User: The target is Drosophila melanogaster large ribosomal subunit protein uL14: MSKRGRGGTAGGKFRISLGLPVGAVMNCADNTGAKNLYVIAVHGIRGRLNRLPAAGVGDMFVATVKKGKPELRKKVMPAVVIRQRKPFRRRDGVFIYFEDNAGVIVNNKGEMKGSAITGPVAKECADLWPRIASNASSIA

The starting nanobody, numbered sequentially, is: QVQLQESGGGLVQAGGSLRLSCTTSGRTYSIALNSWFRQAPGEEREFVGAINRRGGITYYADSVKGRFTISRDNAKNTFYLQMNSLKTEDTAVYYCAAWAPVRRGGLPILEQYWGQGTQVTVSS

Folding the sequences together gives this model.
């Protein structure tokens, strides 16, 4: 039991089903003035396996804003997925899903551009991104 | 890690065309997105367009849609910006850029790499 807690320092993300392919649109849950986020590119596909390019909760991706403040619509920005509708399996074997797909805008270091998040943040995201976790009102 | 070099800039008359090239080197097969930006004097750098690694999705700023086209030649590690129907407001330094994964403290992040820029001047 006690040694179970040390696995976190080895650092790999538990593999989950990915709900947001390139071309997807999701809600922007932060308070930057962006209403949505469009996925242009996802964090690298490590291998050359037959893996579709997609993002899931906790993944960083490159986004544009389709709706929102005009200054945000002129930019290409990194973002992190905080919720996904597509069900995924957690380490304990439980499947979970969220009511929407959502992300937040970050800089290259994972610090949020906004200061507040609407709705829950998936635990997988909060575990990887301390700056996002600190702005979360709830973690699910 | 990734180096980018633009070429093809120059002087062109309004209504004319110009093709910019961006040659990439280093870990080029790790690049997730290739993109073009531009910066006019006294302005902030502006997104122009992008093409993802698989080449299936292109995306353009509203100001250039229908006039500019991004394409790529993976065999040459080169991507292009074809600029047609040029206007004087297209005058700027054009930069190519790439987003590629790096690992930093165990986090899988995307880092943006830039070329040095090439001047495009559209005269009336």

All structures and effects here are computed predictions, and real binding may differ.

After A100→V/R103→T, does the binder attach better?

Model: No, it is predicted to attach less well. Neither CDR3 position holds a steady contact before or after, so the cause is unclear. The binder shifts, its F47 leaving target V76 and its I57 leaving target V22.

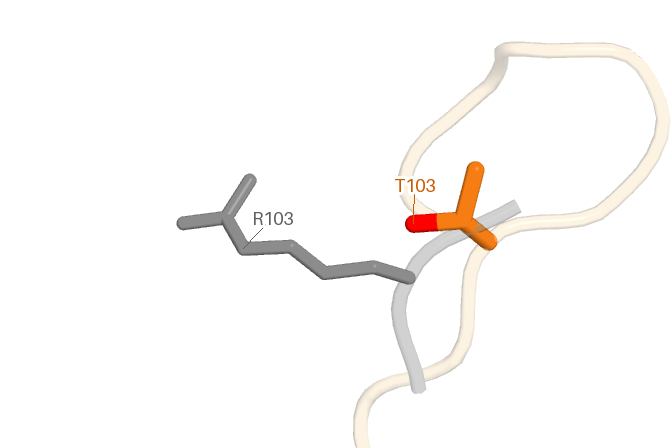
R103→T, with no target residue nearby; close-ups show old side chains gray, new ones orange and target residues blue. Here and below, any dashes link polar atoms that lie close in one sampled model; only those that persist from model to model count as bonds in the text.

User: Is W99→M/P101→Q/Q112→L stronger or weaker than the running best?

Model: Much weaker, by prediction. Binder W99 originally rests against target V62 and P78, and binder P101 against target H43, while binder Q112 only grazes the target. The variant cannot be placed reliably, possibly because it loses the broad tryptophan ring.

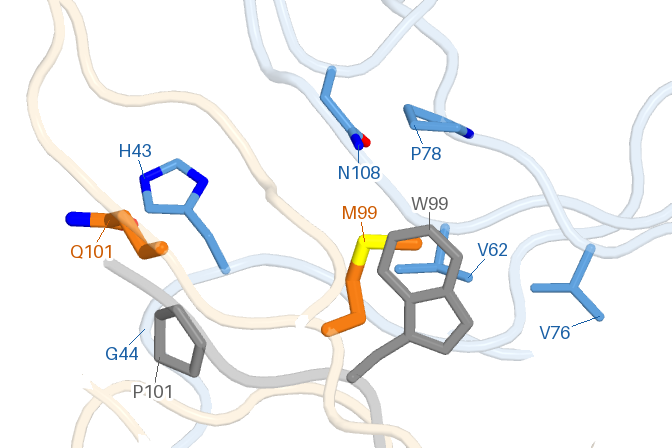
W99→M/P101→Q with target H43, V62 and P78.

User: How would you classify Y29→F/P108→R: enhancing, neutral or detrimental?

Model: Strongly detrimental, as modelled. Binder Y29 starts without a steady contact, while binder P108 lies against target H43. No dependable binding arrangement emerges, so contacts cannot assign the blame.

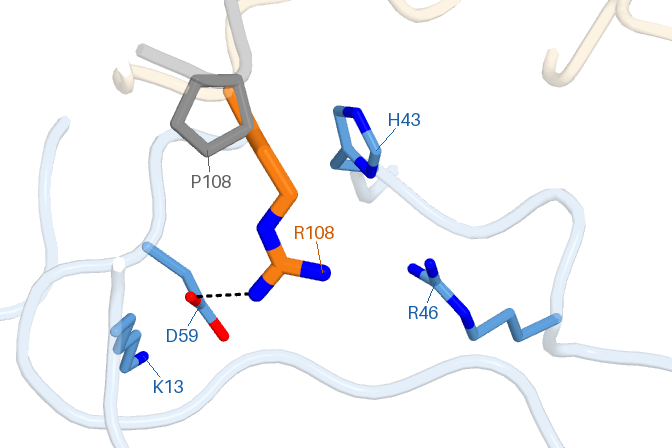
P108→R with target H43, R46 and D59.

User: Is I57→R/P101→A a gain, a loss or neutral?

Model: A predicted gain, making it the running best. In CDR2, R57 trades packing against target V22 for a hydrogen bond to its backbone. Binder A101 still touches target H43, which gains hydrogen bonds to the binder's V102 and I109 backbones. Removing proline may let CDR3 settle, though neither mutation is isolated.

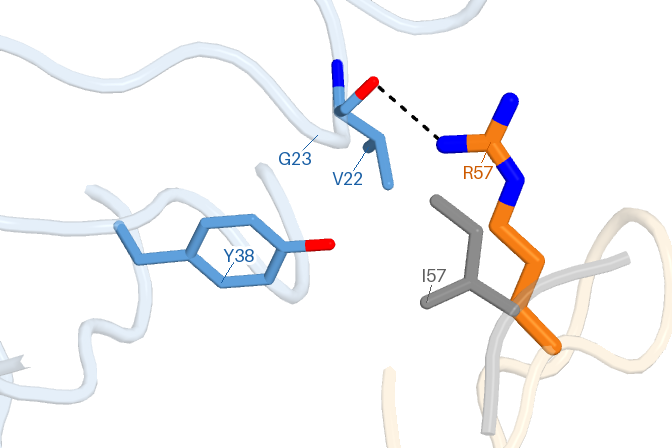
I57→R with target V22, G23 and Y38.

User: True or false: R103→Q/P108→S would favor binding.

Model: False; it is expected to disfavor binding. Binder Q103 only brushes target I45 and R46. Binder S108 still meets target H43, but both newly acquired CDR3 backbone bonds to that histidine disappear, which may explain the decline.

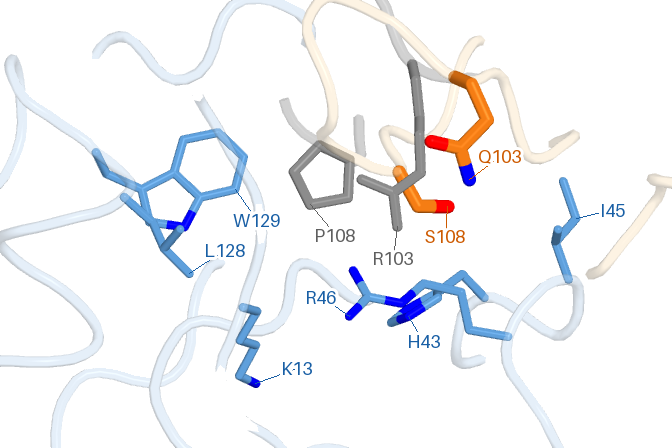
R103→Q/P108→S with target H43, I45 and R46.

User: Is P108→R/I109→P expected to enhance or reduce affinity?

Model: It is expected to reduce it. Binder R108 stays against target H43. Binder P109 keeps target M60 but loses target W129 and the backbone bond to H43, consistent with proline having no amide hydrogen to donate.

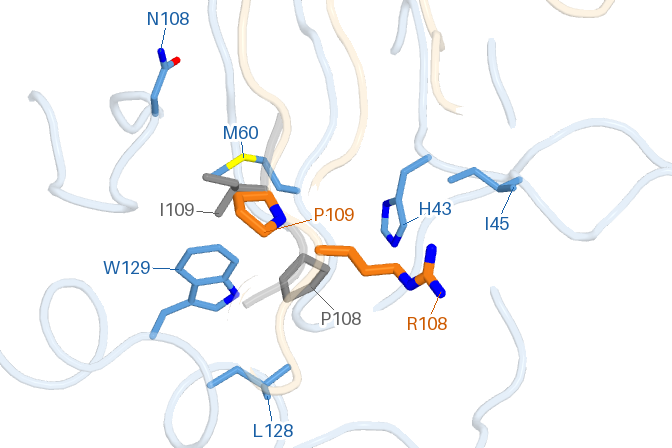
P108→R/I109→P with target H43, M60 and W129.

User: Does Y29→F/A101→S/I109→L make the binder attach better?

Model: Yes, it is predicted to, and this becomes the running best. Binder F29 now reaches target R46, and binder S101 adds a hydrogen bond to the target's G44 backbone. Binder L109 keeps isoleucine's contacts and adds target K109. Any of these could contribute.

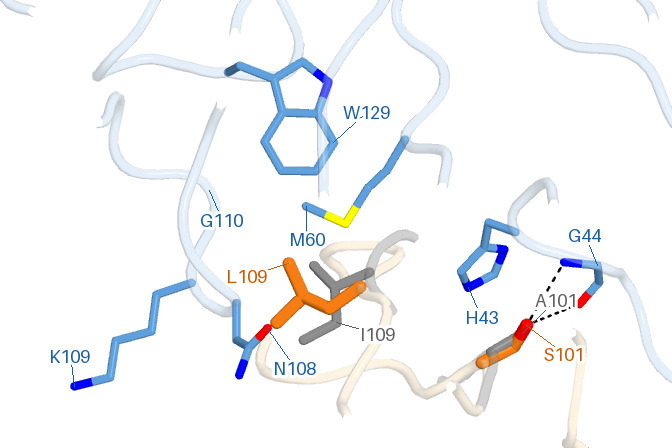
A101→S/I109→L with target H43, G44, M60, K109 and W129.

User: Is P108→R/L110→F a stronger or weaker binder?

Model: Stronger in the prediction, so it is carried forward. Binder F110 retains leucine's contacts with target H43, M60 and F61 and extends to V42 and V62, suggesting that the ring fills this largely hydrophobic patch better. Binder R108 gives up target L128 and W129 but hydrogen-bonds to target H43 through its own backbone, and to the target's G44 backbone. P108→R also appears in earlier losing variants, so its value may depend on its neighbors.

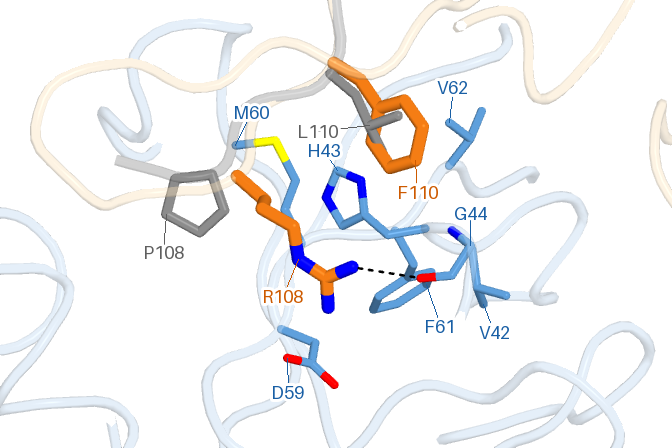
P108→R/L110→F with target V42, H43, G44, M60, F61 and V62.

User: How would you classify A32→M/R54→Y?

Model: Neutral for predicted affinity, so it is not kept. Binder M32 reaches target G44, where alanine hardly touches the surface. Binder Y54 preserves contact with target P53 and bonds to the G44 backbone. These additions bring no evident benefit.

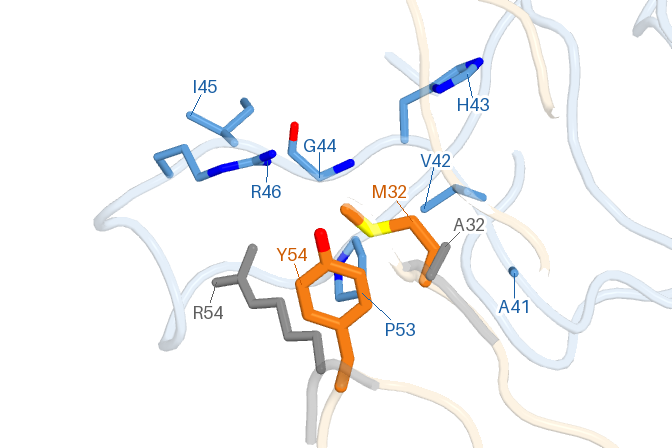
A32→M/R54→Y with target G44 and P53.

User: Gain, loss or neutral for R54→L/S101→L?

Model: Neutral, as computed; the running best stands. Binder L54 sits against target P53 as arginine does, so the charge seems dispensable. Binder L101 replaces serine's hydrogen bond, now made to target H43, with packing.

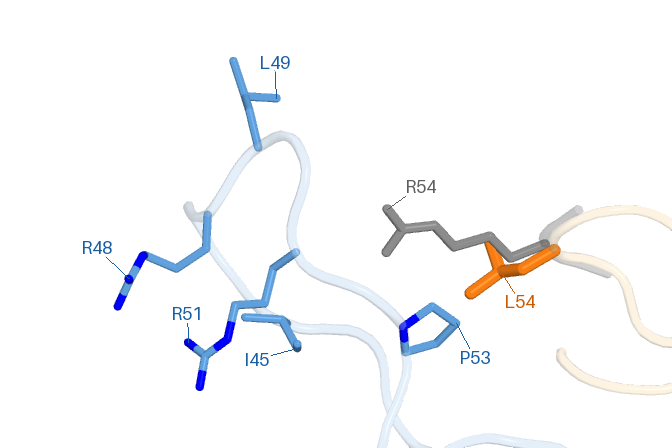
R54→L with target I45, R51 and P53.

User: True or false: N34→V/S101→P would favor binding.

Model: False; it is predicted to disfavor binding slightly. Binder position 34 has no steady contact either way. Binder P101 touches target H43 but lacks serine's hydroxyl, and binder R108 also loses its backbone bond there. A new one from binder V102 may partly compensate.

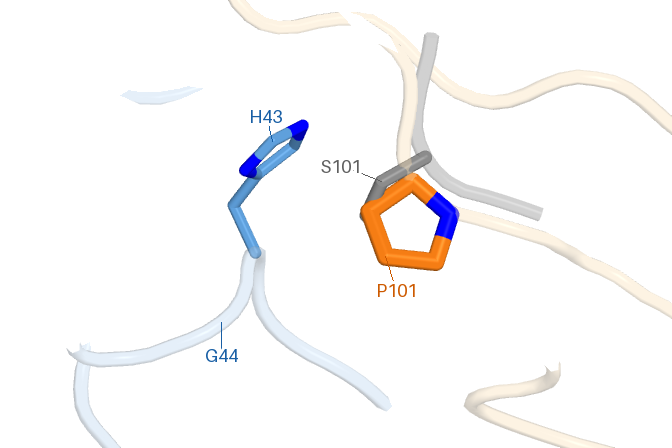
S101→P with target H43 and G44.

User: Should F110→M/E111→K enhance or reduce affinity?

Model: A large reduction is expected. Binder M110 loses target F61, while binder position 111 only skims target N108 with either charge. A flexible chain may replace the flat ring poorly, but the charge reversal could also matter.

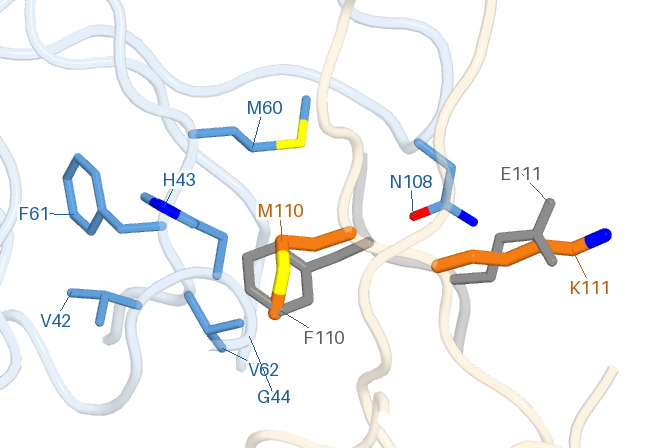
F110→M/E111→K with target M60, F61, V62 and N108.

User: Does the binder attach better after S101→L/L109→I/F110→L?

Model: No, far less well by prediction. The mutations alter the binder's partners for target H43, W129 and the M60–V62 stretch together, and no reliable placement results. Each substitute appears in an earlier viable design, so the combination or its context may be responsible.

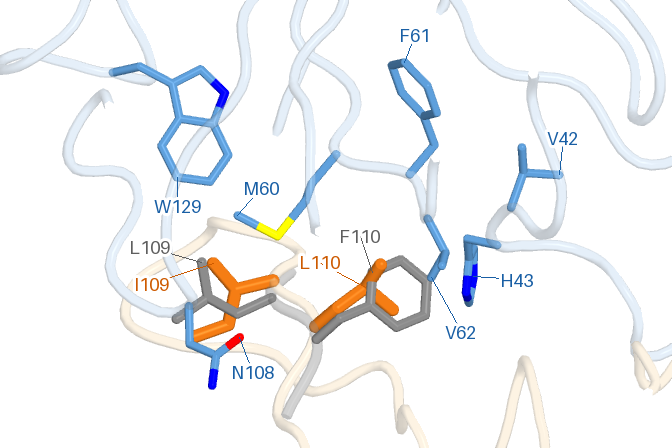
L109→I/F110→L with target M60, F61, V62 and W129.

User: Is L109→P/F110→L stronger or weaker than the running best?

Model: Much weaker, as modelled, with no trustworthy structure to inspect. In the running best, L109 covers target M60 and W129 beside the binder's F110. Constraining the backbone while removing the ring plausibly undermines this hydrophobic pair.

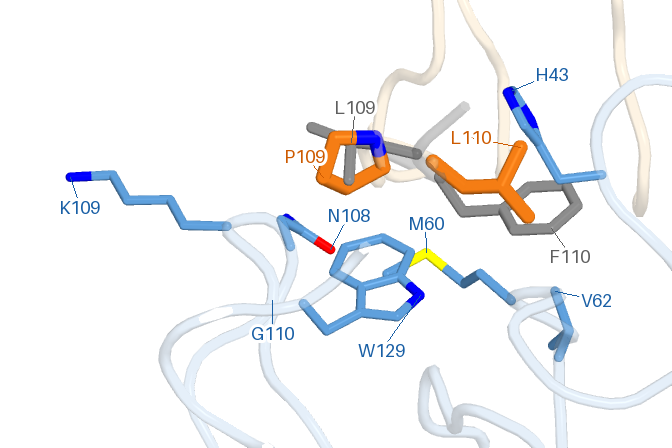
L109→P/F110→L with target H43, M60 and W129.

User: How would you classify L107→A/F110→I?

Model: Detrimental to predicted affinity. Binder A107 still touches target L128 and W129, though with a smaller side chain, and the beta-branched binder I110 loses target M60. Both mutations remove hydrophobic surface, a likely cost.

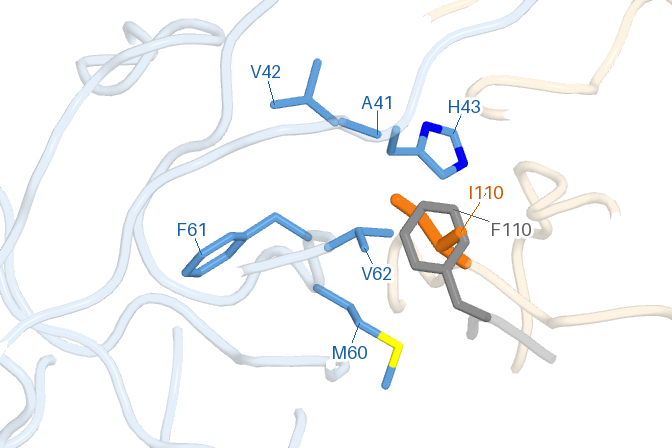
F110→I with target V42, M60, F61 and V62.

User: Is R57→L/Y59→L/F110→Y a gain, a loss or neutral?

Model: A large predicted loss. Binder L57 touches target V22 without arginine's hydrogen bond, while binder L59 keeps target Y38 and I40. Binder Y110 bonds to the target's H43 backbone but loses target V42. Its hydroxyl may fit poorly, although the CDR2 mutations could matter as much.

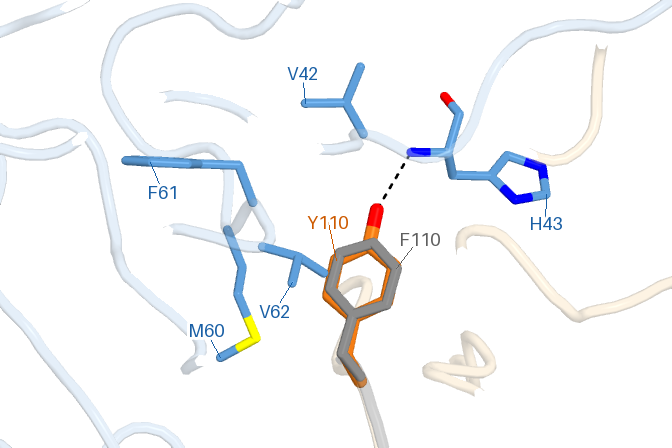
F110→Y with target V42, H43 and M60.

User: True or false: R53→K/S101→L/F110→L would favor binding.

Model: False; it is expected to disfavor binding strongly. Binder position 53 makes no steady contact either way, and binder L101 loses the hydrogen bond to target H43. Binder L110 retains only target M60 and F61. Since S101→L is tolerated alongside R54→L, the missing ring is the likelier cause.

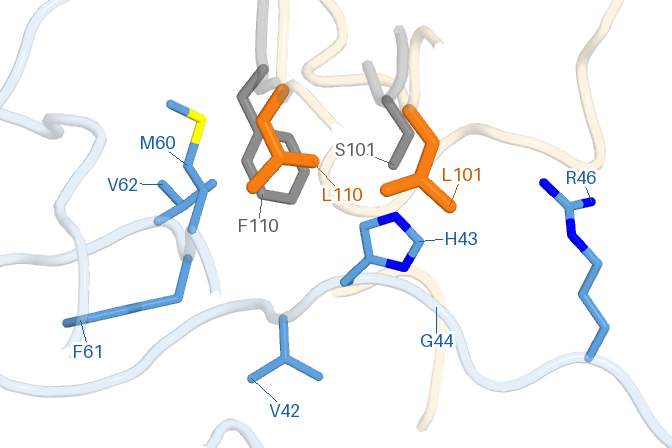
S101→L/F110→L with target V42, H43, M60 and F61.

User: Is N52→H/R54→W expected to enhance or reduce affinity?

Model: It is expected to do neither, and is not kept. Binder H52 swaps a hydrogen bond to the target's I40 backbone for contact with target A41. Binder W54 meets target G44 instead of P53. This part of CDR2 seems to accept alternative contacts.

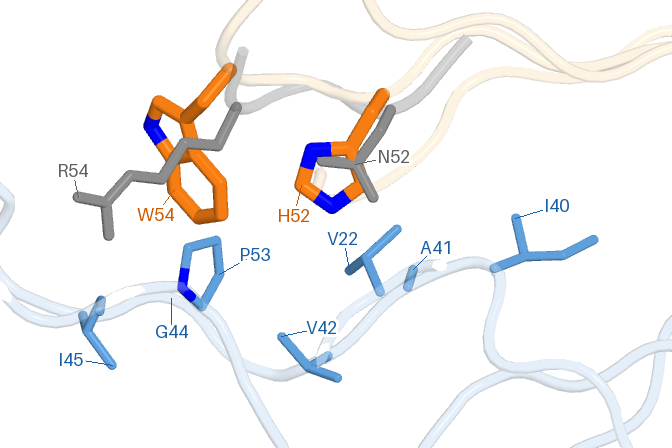
N52→H/R54→W with target I40, A41, G44 and P53.

User: With S101→A/L109→P/F110→L, does the binder attach better?

Model: No, it is predicted to attach far less well, and its position is uncertain. Binder A101 lacks the hydroxyl that bonds to target H43, but L109→P/F110→L already fares badly without that mutation, probably by disrupting packing around target M60.

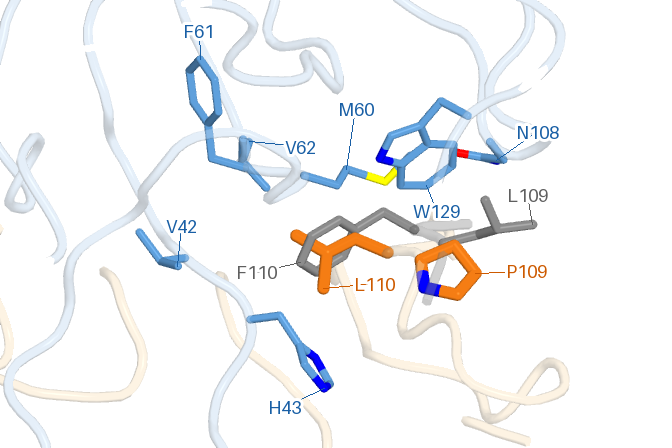
L109→P/F110→L with target V42, M60, F61 and W129.

User: Which design is best overall, and what does this target want?

Model: The best carries Y29→F/I57→R/P101→S/P108→R/I109→L/L110→F. It is predicted to bind far better than the start, with a confidently modelled interface.

Its sequence is: QVQLQESGGGLVQAGGSLRLSCTTSGRTFSIALNSWFRQAPGEEREFVGAINRRGGRTYYADSVKGRFTISRDNAKNTFYLQMNSLKTEDTAVYYCAAWASVRRGGLRLFEQYWGQGTQVTVSS

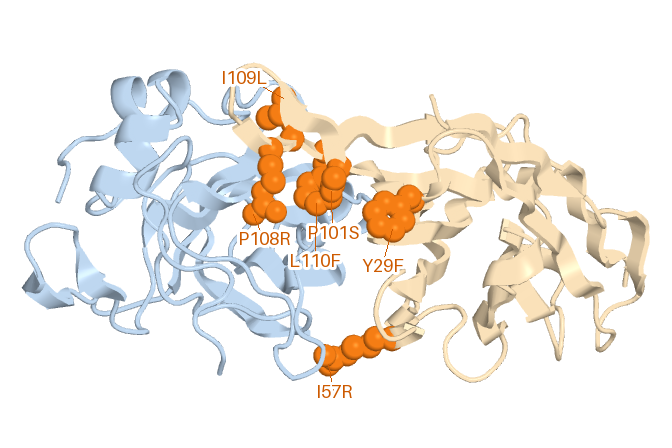
The final complex, with the target pale blue, the binder pale orange and mutated side chains as orange spheres.

The predictions favor a hydrophobic CDR3: phenylalanine at 110 against target V42, H43 and M60–V62, leucines at 107 and 109 around target W129, and tryptophan at 99 over target V62, V76 and P78. They also favor hydrogen bonds to target H43 and G44, supplied here by binder S101 and R108, and from binder R57 to the target's V22 backbone. Binder L33 and Y59 cover target I40, and framework F37 and F47 cover target V76.

Binder position 54 accepts varied side chains, and 32 and 52 appear tolerant. The predictions argue against proline at 109, against disturbing the backbone bonds to target H43, and most consistently against replacing binder F110: every variant that does so fares worse, though always alongside other mutations.